Designing a minibinder against a bacterial DUF695 protein

A lone tyrosine marks one end of the binding site on this target, a bacterial DUF695 domain-containing protein. The strand that carries it offers backbone hydrogen bonds, and a neighbouring helix presents a mixture of small, hydrophobic and charged side chains.

Target sequence: MPLWKLQPVKQLLKDDQWAVAEIQHTSGPGLIRFRQPVLAPRDCRSHPHRLSITWAYAEEGSGQQLPDNEVGQEMGRFEDHLTAAVEADAHAVLTGVLTFDGARQWVFYTRDVSEFADRLSRIPDYHGEPYPIELETDYDATWSYLRDQILGGVDTGA

Starting minibinder: MPKIVSLKVKGDEIEIVLEYDPGEPPNEVVADFKKLGWDQVSREPFEEDGKNYVKIVLRRRPR

Structure prediction before any mutation:
């Protein structure tokens, strides 16, 4: 991968600008927090691996829209530790966070899945316990999942 | 080419699920983790919807 292709993601990380949007589904409202700008497909190629991390905090369909305060604080610590581990050298970038239907999903794009997993294994744990997370990955060199699956119904009026 | 489709990261263990094509065993992915200090401790192949998968458990090598 040519080094000049890293600059759009590095700038995204440096600028660190976020927006919030609300979505509506039959299961209730959801919240999306996402980085701006959303990069053009050609600018995404340096980080072609999507890695979605899901933390379930309530049963699907339970009607619970947000985690309670304690769980939300732990999710914040998890996010802080993980972004510190992977973003400082632009190994990965957190592009969006969806809170919907009893789960929170962090959408990262990374240069390499095995290195991401190794760094994740080394962050401070959850009070002596593993974080209750599951990871899914896919090759997505244009970040189409972010645009179509996460942001596809978002009114960008924010 | 084998690809990781899911992971679980729990302390000194990583569990990965790989999708692979016949004739392309998942050795390259395991080798990537081995370079980072993880050794394969189990391998359990399975099929779903006509696709080949393997669940691999990796454990962090002692120093």
């Amino acid at each position: 991968m040519p080094l000049w292709k890293l600059q759009p993601v590095k700038q995204l990380l440096k600028d660190d600008q976020w927006a919030v949007a609300e979505i509506q589904h039959t299961s209730g409202p959801g919240l999306i927090r996402f980085r701006q700008p959303v990069l053009a497909p050609r600018d995404c190629r340096s980080h072609p691996h999507r890695l979605s991390i899901t933390w379930a905090y309530a049963e699907e369909g339970s009607g619970q829209q947000l985690p309670d305060n304690e769980v939300g604080q732990e999710m914040g610590r998890f996010e802080d530790h993980l972004t510190a581990a992977v973003e400082a050298d632009a190994h990965a970038v957190l592009t969006g966070v969806l809170t919907f239907d009893g789960a929170r999903q962090w959408v990262f794009y990374t240069r390499d899945v095995s290195e991401f997993a190794d760094r994740l294994s080394r962050i401070p744990d959850y009070h002596g316990e593993p974080y209750p997370i599951e990871l899914e990955t896919d090759y997505d060199a244009t970040w189409s999942y972010l645009r179509d699956q996460i942001l596809g119904g978002v009114d960008t009026g924010a | 080419m084998p690809k990781i489709v899911s992971l679980k990261v729990k302390g000194d263990e990583i569990e990965i699920v790989l999708e692979y094509d016949p004739g392309e065993p998942p050795n390259e992915v395991v080798a990537d983790f081995k370079k980072l200090g993880w050794d394969q401790v189990s391998r359990e192949p399975f099929e779903e919807d006509g696709k080949n998968y393997v669940k691999i458990v990796l454990r962090r090598r002692p120093r």

All structures here, and all effects on binding, come from computation rather than experiment. The binder has 63 residues, so higher numbers belong to the target, and lower ones to the binder unless stated otherwise.

At the start, the binder's first strand pairs with target L135 and T137, while F33, L36, W38 and R60 face the target helix spanning V113 to R122. Each design is made from the best one so far, called the parent, and compared with it.

1. L36->Q changes a leucine in the binder's helix that rests against target S114, E115 and D118. Once it is in the sequence, affinity is predicted to be far lower, and the parent stays. Q36 keeps those neighbours and hydrogen bonds to E115, but I4 leaves V113 and V5 loses its backbone pairing with T137. The polar side chain may shift the binder at the expense of the strand.

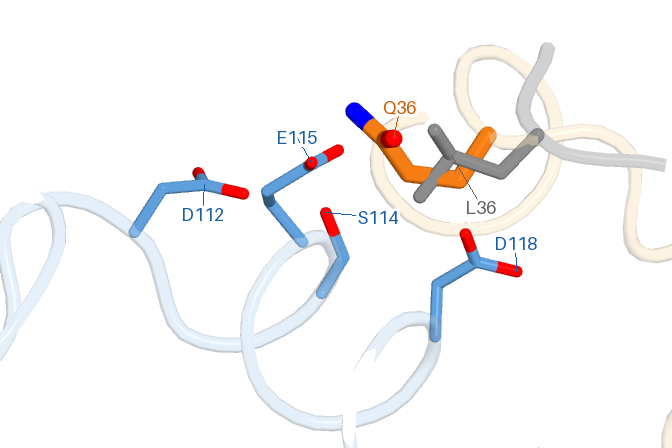
L36->Q near target D112, S114, E115 and D118, with the old side chain gray, the new one orange and target residues blue. Throughout, dashed lines are the polar contacts of just the one model drawn; the description keeps to bonds found in a majority of the models.

2. S6->R replaces a first-strand serine that only grazes target L135 and E136. Scoring it suggests better predicted binding, and this design becomes the parent. R6 makes equally slight contact, so the contacts do not explain the gain, though longer-range attraction to acidic E136 is plausible.

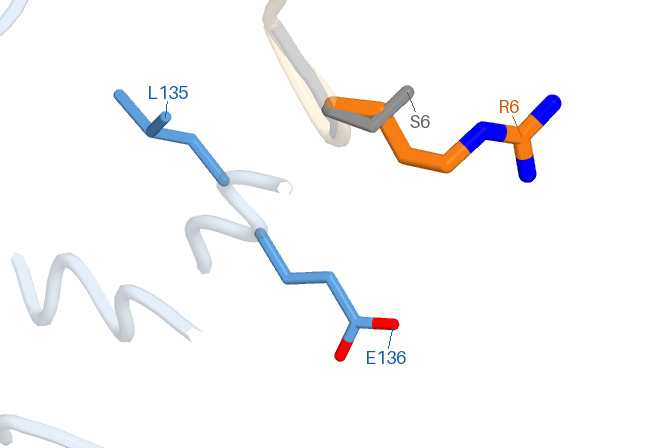
S6->R beside target L135 and E136.

3. K3->R + I4->V alters the N-terminal loop, where K3 forms a salt bridge with target D138, and I4 touches V113 and bonds through its backbone to T137. With this pair, the modelled complex seems about as tightly bound, so the parent is kept. R3 and V4 reproduce the old contacts, as suits substitutions that preserve charge and branched hydrophobic shape.

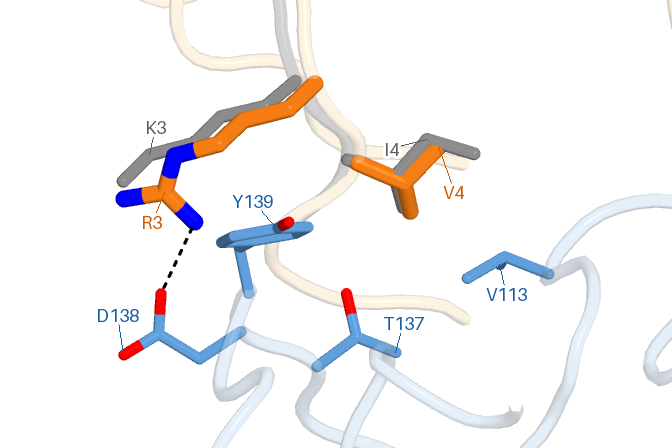
K3->R + I4->V with target V113, T137, D138 and Y139.

4. L7->H + R60->K involves both halves of the interface. L7 lies against target V113 and L135 and pairs with the L135 backbone, while R60, on the fourth strand, hydrogen bonds to S121 near R122. Basically, the pair pushes predicted binding sharply downward and is dropped. No reliable bound arrangement emerges. Histidine may be too polar for its surroundings, or lysine a poor substitute for arginine's branched tip.

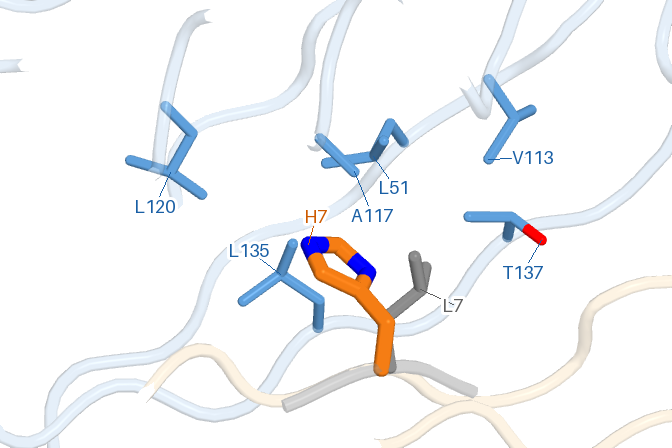
L7->H laid onto the parent's pose, among target L51, V113, A117, L120, L135 and T137.

5. K3->E + L7->Y + W38->R + R60->S revisits the partners of target D138, L135 and S121. It also replaces third-strand W38, which hydrogen bonds to D118 and leans on S121. Once these are in the sequence, expected affinity is far lower, and none is kept. The binder cannot be placed with confidence. Repulsion between E3 and D138, crowding at position 7 and loss of the tryptophan ring are all possible causes.

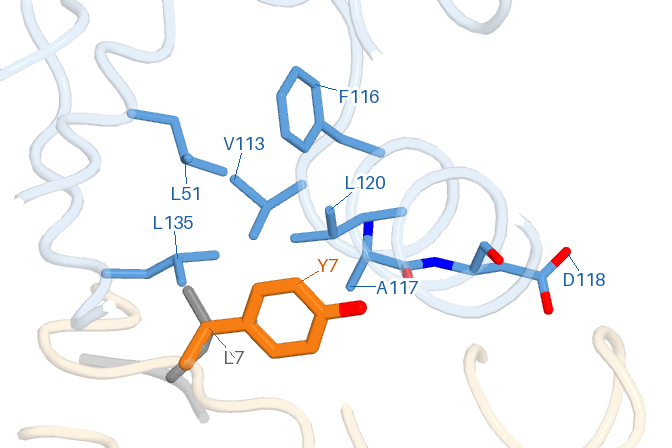
L7->Y superimposed on the parent's pose, with nearby target residues including V113, F116, A117 and L135.

6. K10->E + I14->M + W38->S + R60->T changes a first-strand lysine that brushes target P130, a second-strand isoleucine against A117, and both partners of S121. Scoring the set suggests much poorer predicted binding, and the parent stands. The pose is uncertain, but serine and threonine are probably too short to replace the contacts of W38 and R60.

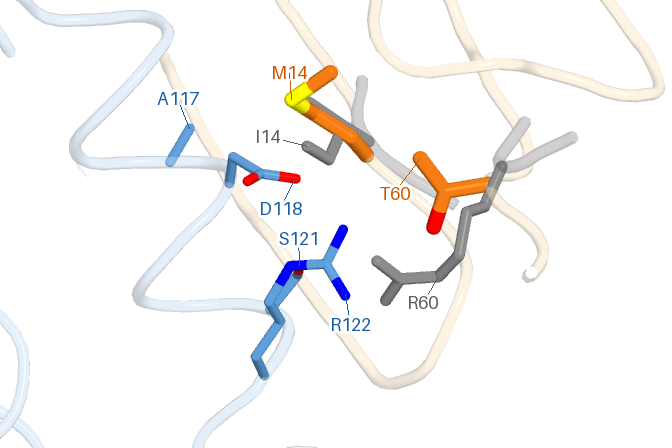
R60->T + I14->M laid onto the parent's pose, near target A117, D118, S121 and R122.

7. K3->R + I4->N + K10->R + E24->D changes the residues meeting target D138, V113 and P130, plus a loop glutamate with no lasting target contact. With these mutations, the modelled complex seems more tightly bound, and all four pass into the new parent. N4 hydrogen bonds to D138 and the backbone of Y139, while R3 trades the salt bridge for a backbone bond to T137. V5 settles against T137, K8 against E134 and R10 against P130, although L7 leaves V113. The loop appears to follow the target strand more closely, but this design alone cannot credit any one mutation.

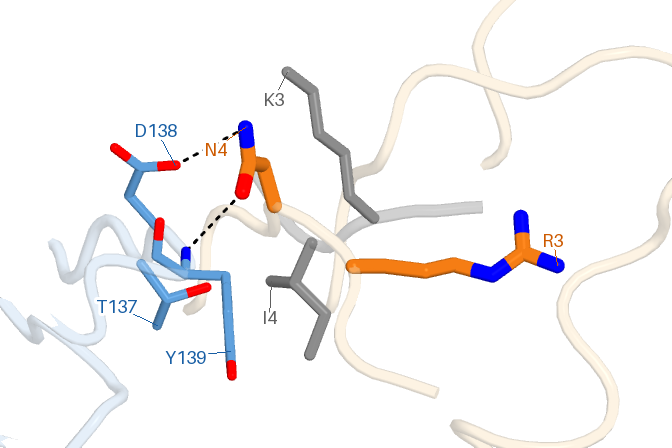
I4->N + K3->R beside target T137, D138 and Y139, with the old binder laid onto the new pose.

8. N4->R + V9->M + L36->S + W38->R replaces the asparagine at target D138 and Y139 along with residues facing the target helix: V9 on L120 and S121, L36 on S114 and E115, and W38 on D118 and S121. Basically, this pushes computed binding far downward, and the parent remains. With no dependable pose, we can only suspect that strand and helix contacts suffer together.

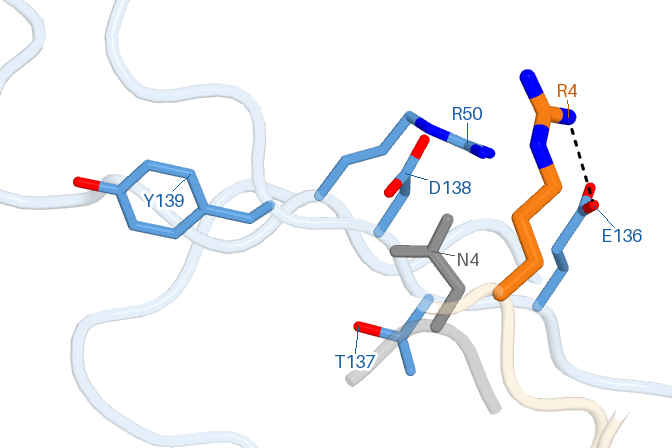
N4->R with target R50, E136, T137, D138 and Y139.

9. L7->M + D21->E changes the leucine paired with target L135 and a loop aspartate that makes no stable target contact. Once both are in the sequence, affinity is predicted to be higher, making this the parent. M7 keeps the L135 contacts and also reaches A117. Elsewhere M1 meets Y139, N4 meets T137 and R60 meets R122, while L36 leaves E115. Flexible methionine may fit better between the target's strand and helix, though its effect is not separated from that of E21.

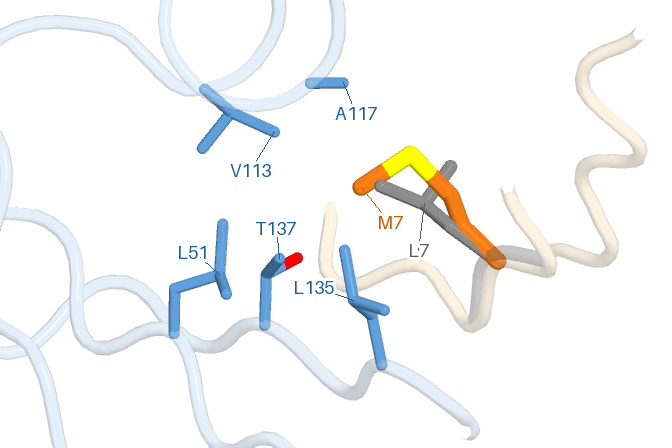
L7->M among target L51, V113, A117, L135 and T137.

10. N4->V + E28->D removes the amide that bonds to target D138 and Y139, and shortens a helix residue with no regular target partner. Scoring the pair suggests poorer predicted binding, so it is set aside. V4 turns to V113 and R3 forms a salt bridge with D138, but M1 and P2 leave Y139, and P2 also leaves target H49. The loop seems to revert to its earlier arrangement.

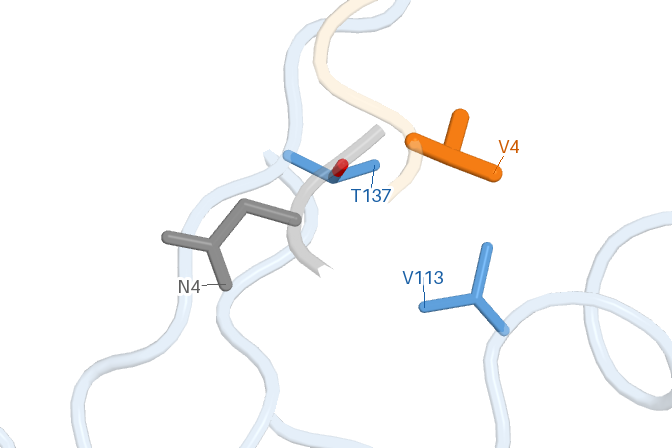
N4->V near target V113 and T137, with the old binder laid onto the new pose.

11. N4->Q + R10->K + D32->R + R60->V alters the partners of target D138 and P130, a helix aspartate that skims S114, and R60, which now forms a salt bridge with D118 besides bonding to S121. With these, the modelled complex seems far more loosely bound, and the parent is retained. No trustworthy pose is found. Valine cannot supply arginine's polar bonds, which may be part of the cause.

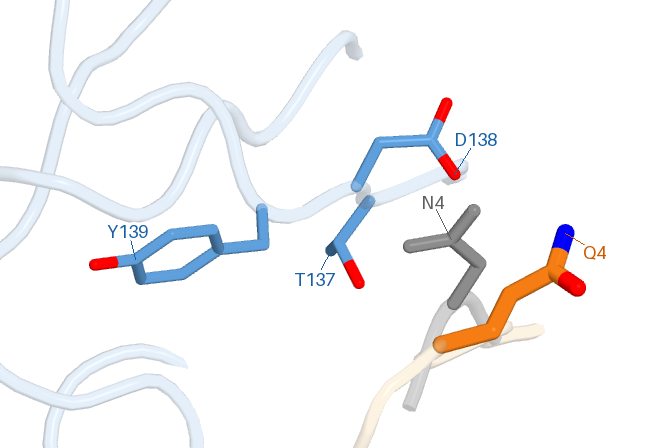
N4->Q beside target T137, D138 and Y139.

12. M1->F + N4->L + V5->I + R60->W changes residues lying along target T137 to Y139, together with the arginine at D118 and S121. Basically, the set pushes predicted binding steeply downward and is not kept. F1 has no lasting contact, L4 touches only T137, and I5 preserves the backbone pairing. W60 merely rests against R122. Hydrophobic bulk apparently fails to repay the lost polar bonds.

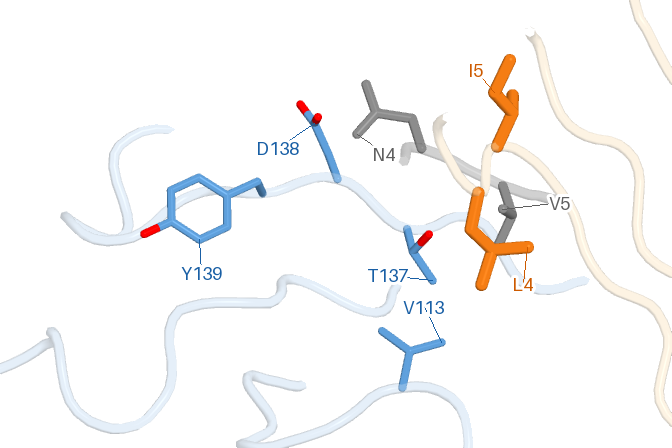
N4->L + V5->I with target V113, T137, D138 and Y139.

13. N4->V now comes alone, replacing the residue that lies on target T137 and bonds to D138 and Y139. Once it is in the sequence, expected affinity is lower, so N4 stays. As in design 10, V4 moves to V113 and the first two residues lose their hold on target Y139 and H49. This isolates position 4, and suggests that asparagine's hydrogen bonds position the whole N-terminus.

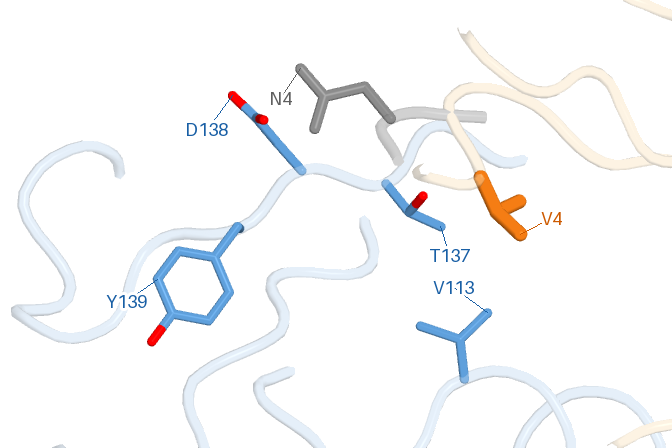
N4->V with target V113, T137, D138 and Y139.

14. R60->H changes only the arginine that bonds to target D118 and S121 and lies against R122. Scoring it suggests much poorer predicted binding, and R60 is kept. The model cannot settle on a pose. Histidine is shorter and mostly neutral, so arginine's reach and bonding probably outweigh any repulsion from R122.

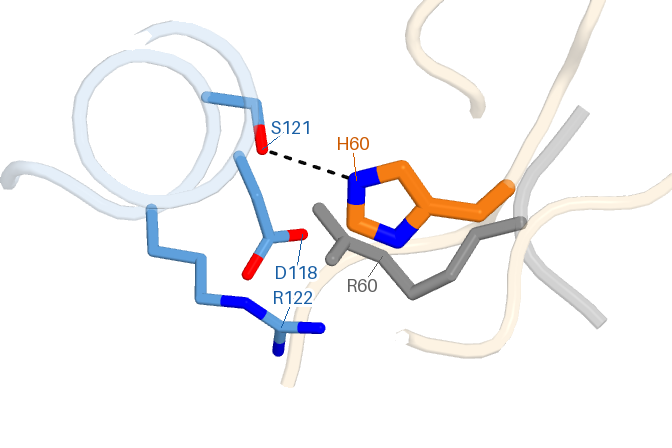
R60->H near target D118, S121 and R122.

15. I56->V trims a fourth-strand residue with no persistent target contact. With it, the modelled complex seems more loosely bound, and the parent stays. V9 gains L135, but M1 loses Y139, P2 loses target H49 and N4 loses T137. No direct contact explains this, though altered packing within the binder might.

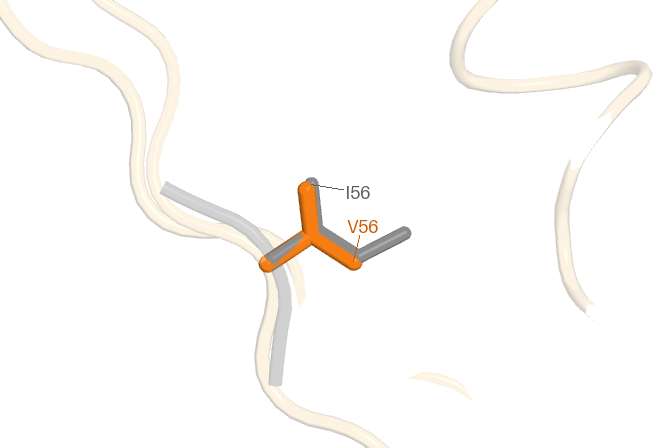
I56->V, with no target residue close enough to draw.

16. N4->Q + K8->Y + F33->N + L36->F changes the partners of target D138 and E134, and the helix residues that flank S114, with F33 also on A117 and L36 on D118. Basically, these push computed binding far downward and are discarded. The bound geometry is unresolved. Losing one ring and adding another nearby may spoil the fit between the helices.

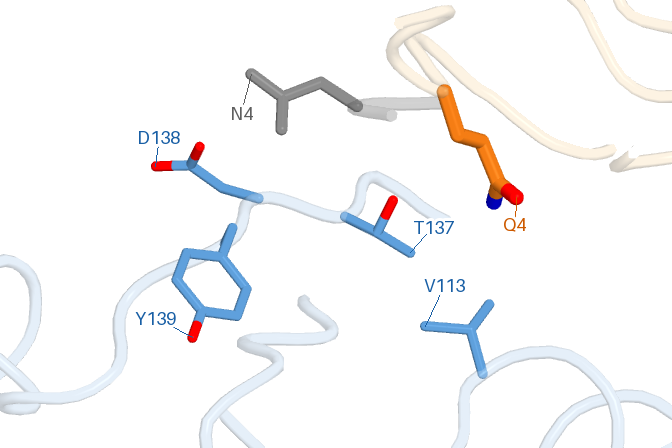
N4->Q laid onto the parent's pose, near target V113, T137, D138 and Y139.

17. P2->S + N4->L + R10->K + W38->Y replaces the proline against target H49 and Y139, and the partners of D138, P130 and D118. Once these are in the sequence, affinity is predicted to be far lower, and the parent stands. K10 still touches P130, and Y38 hydrogen bonds to D118 and S121. However, S2 and M1 lose contact and L4 turns to V113, so the displaced N-terminus is a likely contributor.

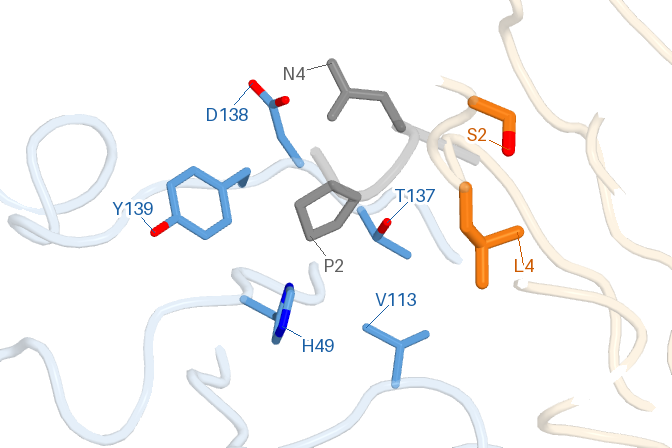
N4->L + P2->S with target H49, V113, T137, D138 and Y139.

The best overall is design 9, which carries K3->R + I4->N + S6->R + L7->M + K10->R + D21->E + E24->D. It is predicted to bind far better than the start, and its interface is modelled with confidence.

Final sequence: MPRNVRMKVRGDEIEIVLEYEPGDPPNEVVADFKKLGWDQVSREPFEEDGKNYVKIVLRRRPR

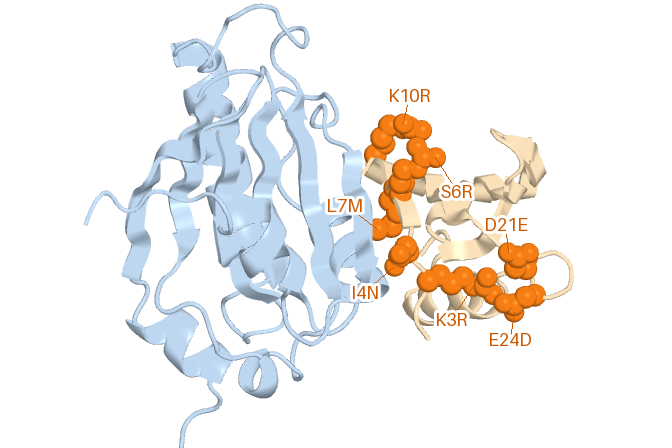
The whole final complex, with the target pale blue, the binder pale orange and side chains that differ from the start as orange spheres.

Along the target strand, the predictions favor backbone pairing from binder positions 5 and 7 to T137 and L135. They prefer asparagine to valine at position 4, where its amide bonds to D138 and Y139 and appears to hold M1 and P2 against the tyrosine. Arginine is favored over serine at position 6. Methionine at 7 and arginines at 3 and 10 belong to improved designs, but are never tested alone.

Against the target helix, the favored design has hydrophobic V9, F33 and L36, with W38 and a long, positive R60 engaging D118 and S121. Single mutations argue against glutamine at 36, histidine at 60 and valine at 56, even though that last position lies outside the interface. Every design that replaces L36, W38 or R60 is predicted to bind far worse, usually with other mutations present, so the cautious choice is to preserve all three.